# Designing a minibinder against ribosomal protein uS8

The target is uS8 from Lawsonia intracellularis, a protein of the small ribosomal subunit.

Target sequence: MMTDPISDMLTRIRNAQLALHKDVAIPYSKIKYSIANILKEEGYINELTLNNGTITLYFKYYKGKAAIEGLRRISKSGRRVYVSTHDIPSVQNGLGICILSTSIGVIGCNKARCSKVGGELLCEVW

The starting design is a helical minibinder of 89 residues: SSERRLERIERFLMRMLDIVKESDNPEEVLEVLKKQIIKMFAGNPEKGREFKKRLEEKEEEFIKHPDKLEEFLEEIMEALKELAEEQEQ

The site on the target combines acidic residues (E41, E42, E69), a loop carrying Y62 and K63, another running from S90 to L95, and a helix bearing N110. All structures and binding outcomes here come from computer prediction, and none has been measured. Each round makes substitutions in the template, the best binder so far, and is judged against it.

## R4L+N25A+Q36F

What happens when three polar binder residues become nonpolar? Binding is predicted to weaken greatly, and the model cannot place the binder with confidence. In the template, R4 on helix 1 forms a salt bridge with target E69 and a hydrogen bond to the backbone of target A66. Q36 on helix 2 bonds to the backbone of target N93, while loop residue N25 only grazes the target. Leucine and phenylalanine cannot supply those bonds, which may explain the loss.

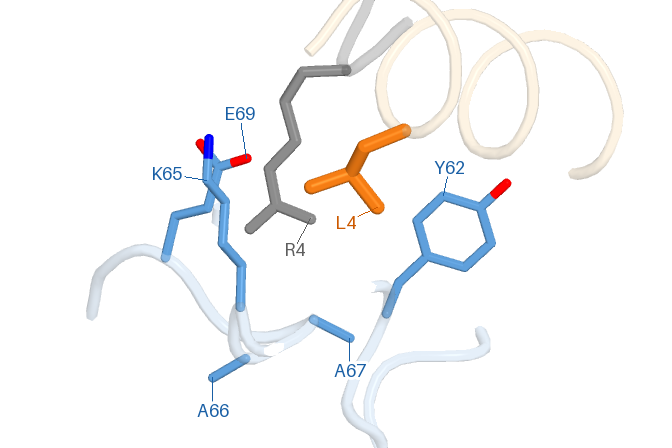
R4L near target Y62, A66 and E69, with the old side chain gray, the new one orange and target residues blue. Each close-up shows one of several predicted models, with close polar atoms joined by dashes; the text follows the consensus of the predictions, so the two can differ.

## K39R+E74K

Do two swaps among charged residues matter? They are predicted to be harmless, but bring no gain, so the template stays. On helix 2, K39 merely brushes target S90 and N93, whereas arginine hydrogen-bonds to the N93 backbone. Binder Q36 meanwhile loses its packing on target L95, perhaps offsetting that bond. Position 74, on helix 4, makes no lasting contact either way.

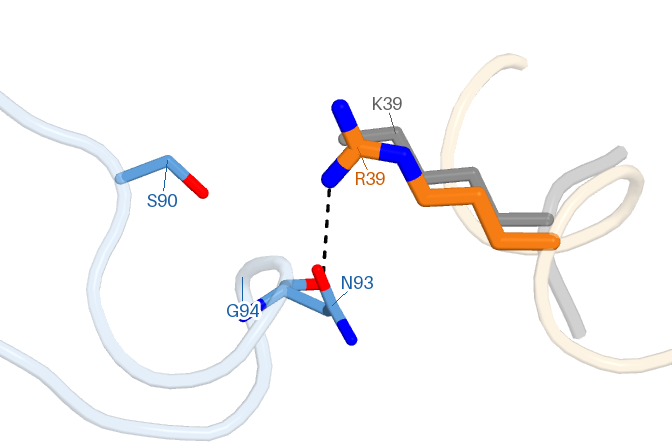
K39R beside target S90, N93 and G94.

## F12M+N25A

How does the binder fare with a flexible side chain in place of a ring, and a trimmed loop residue? Predicted binding is about the same, and neither substitution is kept. Methionine on helix 1 rests on target L95 as phenylalanine did, and A25 gives up only a faint contact. The pose shifts: binder E7 and E10 pair with target K65 and K63, while binder E3 loses its salt bridge and R4 its backbone bond.

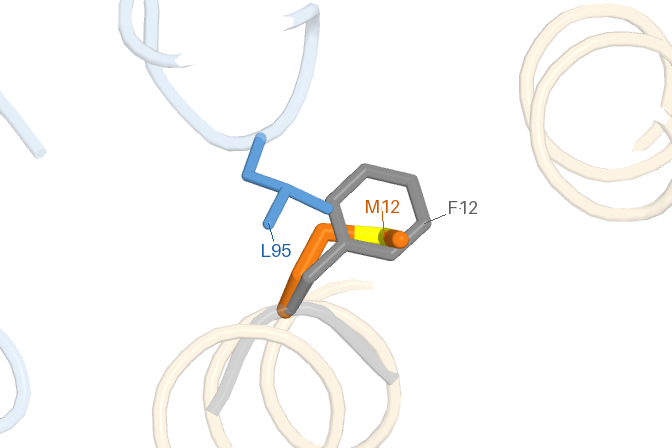
F12M beside target L95, with the old binder laid onto the new pose.

## E3D+R15N

Can helix 1 manage with shorter side chains here? The result is a large predicted loss, with no reliable pose. Binder E3 had paired with target K63, and binder R15 with target E41 and E42. Aspartate keeps its charge, but asparagine gives up both charge and reach. Since the E3 salt bridge vanished harmlessly in the previous round, R15N is the likelier cause.

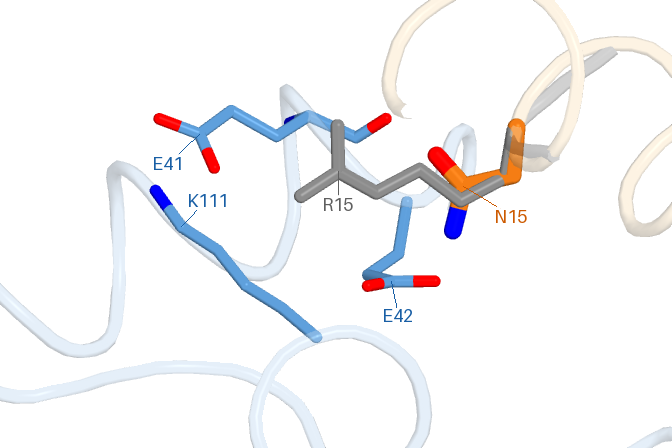
R15N near target E41, E42 and K111, with the variant laid onto the earlier design's pose.

## F12Q+R15H

Will glutamine and histidine serve on helix 1? The pair is predicted to impair binding severely, leaving the placement uncertain. Glutamine offers a polar amide where F12 met the hydrophobic target L95. Histidine is shorter than arginine and mostly uncharged, so probably a poor partner for target E41 and E42. Either change could be responsible.

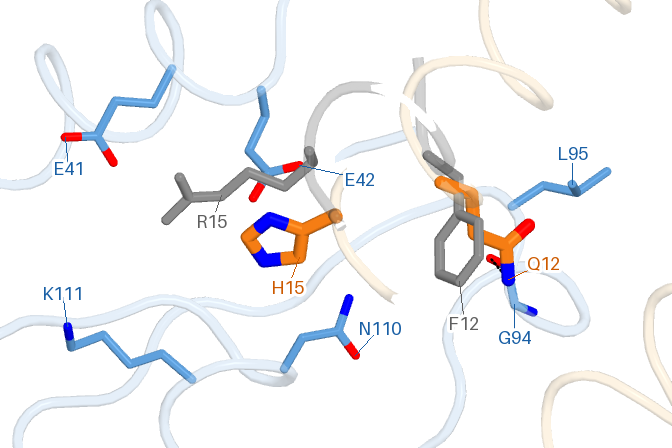
R15H and F12Q near target E41, E42, L95 and N110.

## E28D+V32L

What about shortening one helix 2 residue and lengthening another? The modelled interface improves, and this design becomes the template. D28 keeps the salt bridge to target K116, though not the packing that glutamate provided. V32 scarcely reached target N110 and C114, while leucine lies against both and against target R113. Filling that gap plausibly helps, although neither substitution is tested alone.

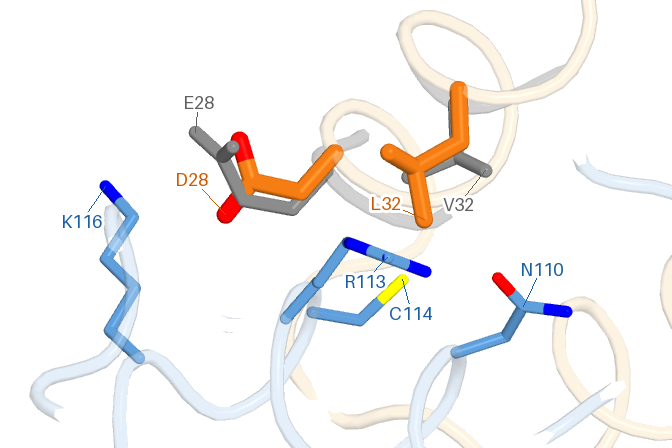
E28D and V32L with target N110, R113, C114 and K116.

## E7R+K34E+K39R

Does K39R behave differently alongside two charge reversals? Together they are predicted to strengthen binding, and all three are carried forward. R39 hydrogen-bonds to target S90 and leans on target N93, which lysine hardly touched. Position 7 on helix 1 loses its packing on target Y62, and position 34 on helix 2 has no stable contact before or after.

The pose also shifts. Binder R8 gains a hydrogen bond to target Q92, and binder R11 takes over the target A66 backbone from R4. Because K39R brought no gain earlier, the benefit may lie in this rearrangement.

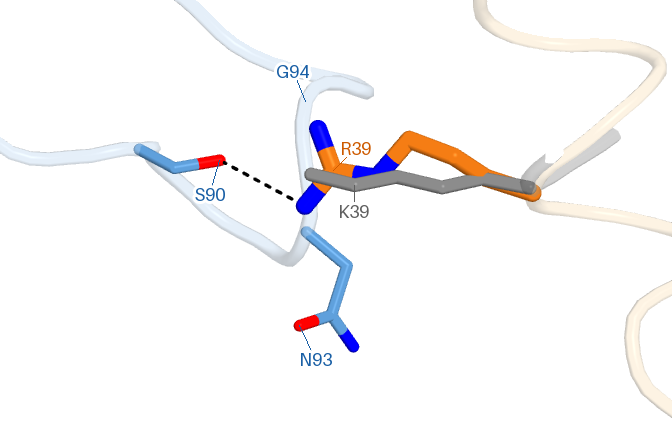
K39R with target S90, N93 and G94.

## R4K+R8E+L32I

Can an acid stand at position 8, amid two conservative swaps? The trio is predicted to be harmful. On helix 1, R8 had paired with target E69, bonded to target Q92 and packed on target L95 and W126. Glutamate instead puts a negative charge near E69, and repulsion is a likely cause of the loss. K4 drops only a marginal contact, and I32 packs on target N110, which leucine only skims in this template.

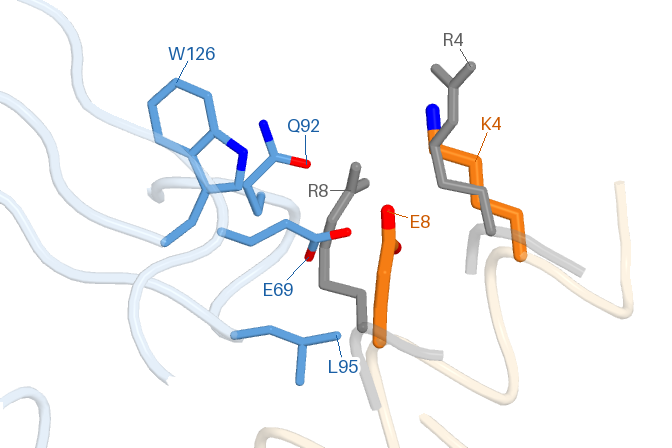
R8E and R4K near target E69, Q92, L95 and W126.

## R8Y+E10D

How does an aromatic ring do at position 8, with a shorter acid nearby? The modelled interface deteriorates. Tyrosine packs on target E69, Q92 and W126 but lacks arginine's salt bridge and hydrogen bond, suggesting that bulk is not enough. Binder R7 picks up E69, yet binder R15 loses its salt bridge to target E42. Position 10 just grazes target K63 with either acid.

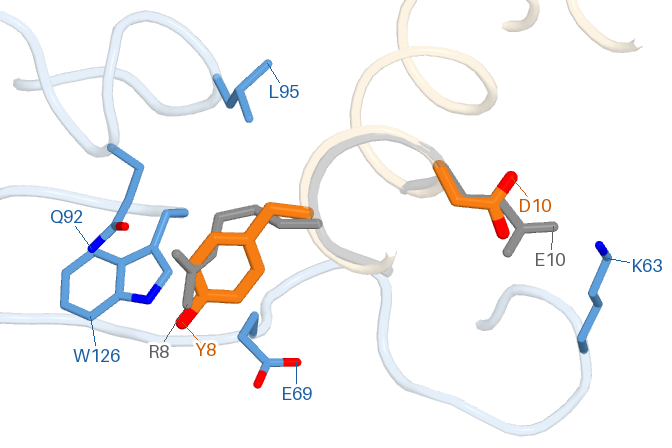
R8Y and E10D near target K63, E69, Q92 and W126.

## F12L+R15T

Are leucine and threonine adequate on helix 1? Binding is predicted to weaken sharply, and no dependable pose emerges. In this template R15 forms a salt bridge with target E42, and hydrogen-bonds to target Y44 and the backbones of target E42 and L95. Threonine is presumably too short for that network. Leucine keeps position 12 hydrophobic, but its own effect is unknown.

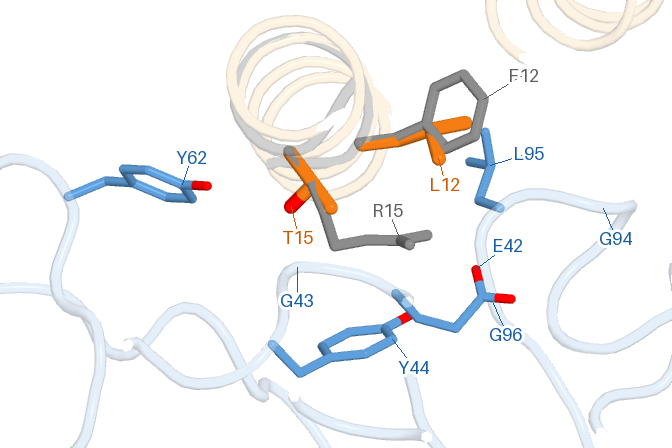
R15T and F12L near target E42, Y44 and L95, with the variant laid onto the earlier design's pose.

## L32F+R39Y

What do aromatic rings bring to helix 2? They bring a large predicted loss, with no trustworthy placement. Tyrosine removes the flexible, charged group that reached target S90 and N93. Phenylalanine adds rigid bulk where leucine lightly touched target N110. Crowding or a lost hydrogen bond could be to blame, but without a pose this is conjecture.

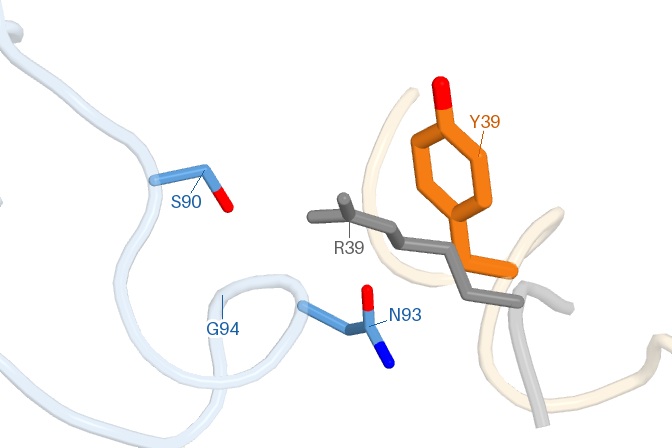
R39Y near target S90, N93 and G94.

## R4I+R15D

What follows from exchanging two helix 1 arginines for isoleucine and aspartate? This is predicted to be very harmful, and the binder finds no convincing position. R4 by now only brushes target E69, so it seems to have little to lose. Aspartate at 15, however, would remove the hydrogen-bond network and set an acid against target E42, making it the stronger suspect.

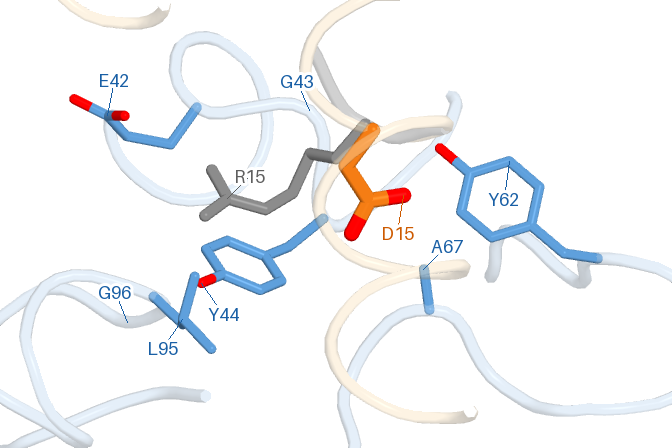
R15D near target E42, G43, Y44 and L95, with the variant laid onto the earlier design's pose.

## I9V+Q36G+R39M

How does the binder respond to smaller or less polar side chains on helices 1 and 2? The combination is predicted to impair binding. Valine barely reaches target L95, where isoleucine packed. Glycine loses the contact with target G94 and may also loosen helix 2. Methionine still rests on target N93 but gives up the hydrogen bond to target S90. All three loosen contact with one loop, so the effects may add up.

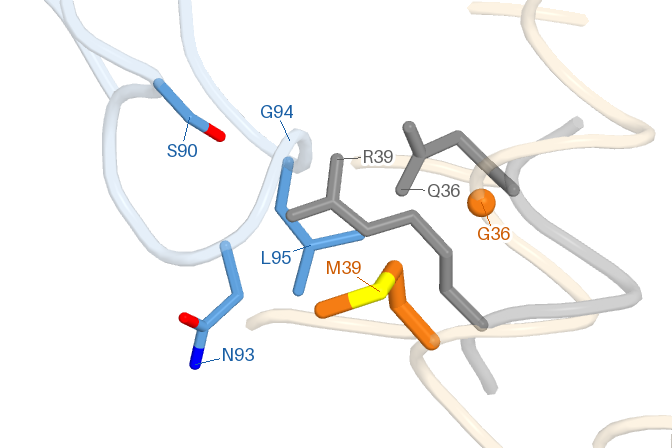
R39M and Q36G beside target S90, N93, G94 and L95.

## F12Y+I19L

Do an added hydroxyl and a relocated branch on helix 1 change anything? They give a predicted gain, and both enter the template. Y12 packs on target L95 as phenylalanine did, with no hydrogen bond seen to explain an advantage. L19 extends isoleucine's contact with target E42 to G43 as well. Binder Q36 also regains its packing on L95 and its bond to the target N93 backbone. A closer overall fit may be the reason, with the credit undivided.

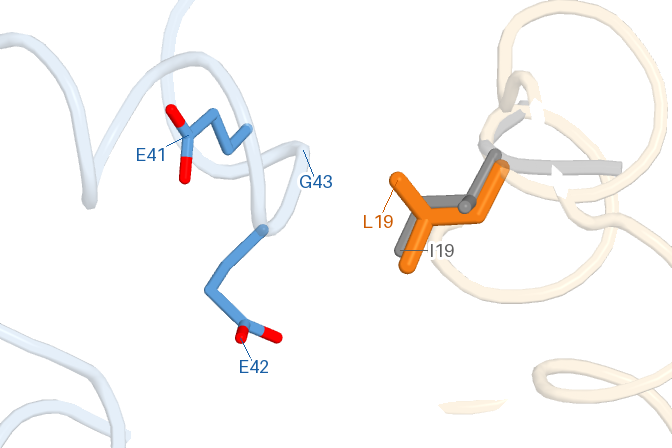
I19L beside target E41, E42 and G43.

## I9L+Y12V

Are these hydrophobic positions open to other hydrophobic residues? The modelled interface deteriorates badly. V12 still meets target L95, but L9 hardly does. Binder Q36, R39 and M40 gain contacts with target G94 or L95, while binder R8 loses its packing on target Q92, L95 and W126. Side-chain shape around L95 thus appears to influence how R8 sits.

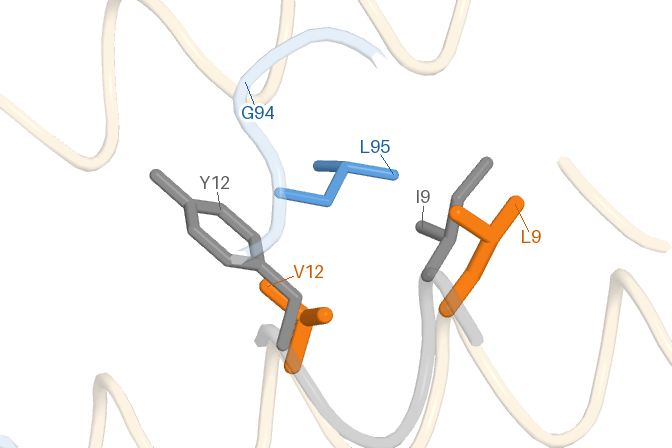
Y12V and I9L beside target G94 and L95.

## Y12L+R15K

Is it enough to keep position 12 hydrophobic and position 15 positive? Binding is predicted to weaken greatly, and the pose becomes unreliable. Lysine could pair with target E42, but its single amino group is unlikely to reproduce arginine's bonds to target Y44 and the surrounding backbone. Leucine also removes the ring from target L95, so the two effects cannot be separated.

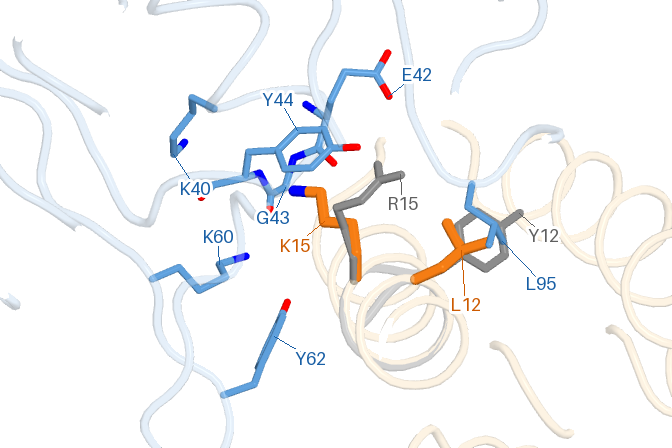
R15K and Y12L near target E42, Y44 and L95, with the variant laid onto the earlier design's pose.

## What this target wants from a binder

The best design carries E7R+F12Y+I19L+E28D+V32L+K34E+K39R. It has a confidently modelled interface and is predicted to bind far better than the start.

Final sequence: SSERRLRRIERYLMRMLDLVKESDNPEDVLELLEKQIIRMFAGNPEKGREFKKRLEEKEEEFIKHPDKLEEFLEEIMEALKELAEEQEQ

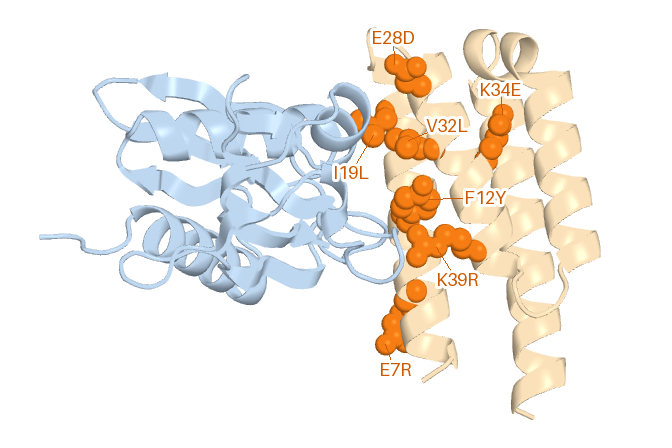
The final complex, with the target pale blue, the binder pale orange and side chains that differ from the start as orange spheres.

The predictions favor arginine at binder positions 15 and 8. R15 ties together target E42, Y44 and nearby backbone, and every design replacing it loses a credible pose, though always with a second substitution present. R8 pairs with target E69 and bonds to target Q92, whereas R4 looks less important.

Around target L95, the models favor isoleucine at binder position 9 and a large side chain at 12: tyrosine in the best design, with phenylalanine and methionine also workable. Binder L19 covers target E42 and G43, and binder L32 meets target N110. The target loop around N93 appears to suit long hydrogen-bond donors, here Q36 and R39. The final interface also pairs binder E10, R11 and D18 with target K63, E69 and K60, respectively, and packs binder M14 on target Y62.

The predictions argue against acids facing target E42 or E69, small side chains at positions 9, 12 and 36, and aromatic rings at 8 or at 32 and 39 together.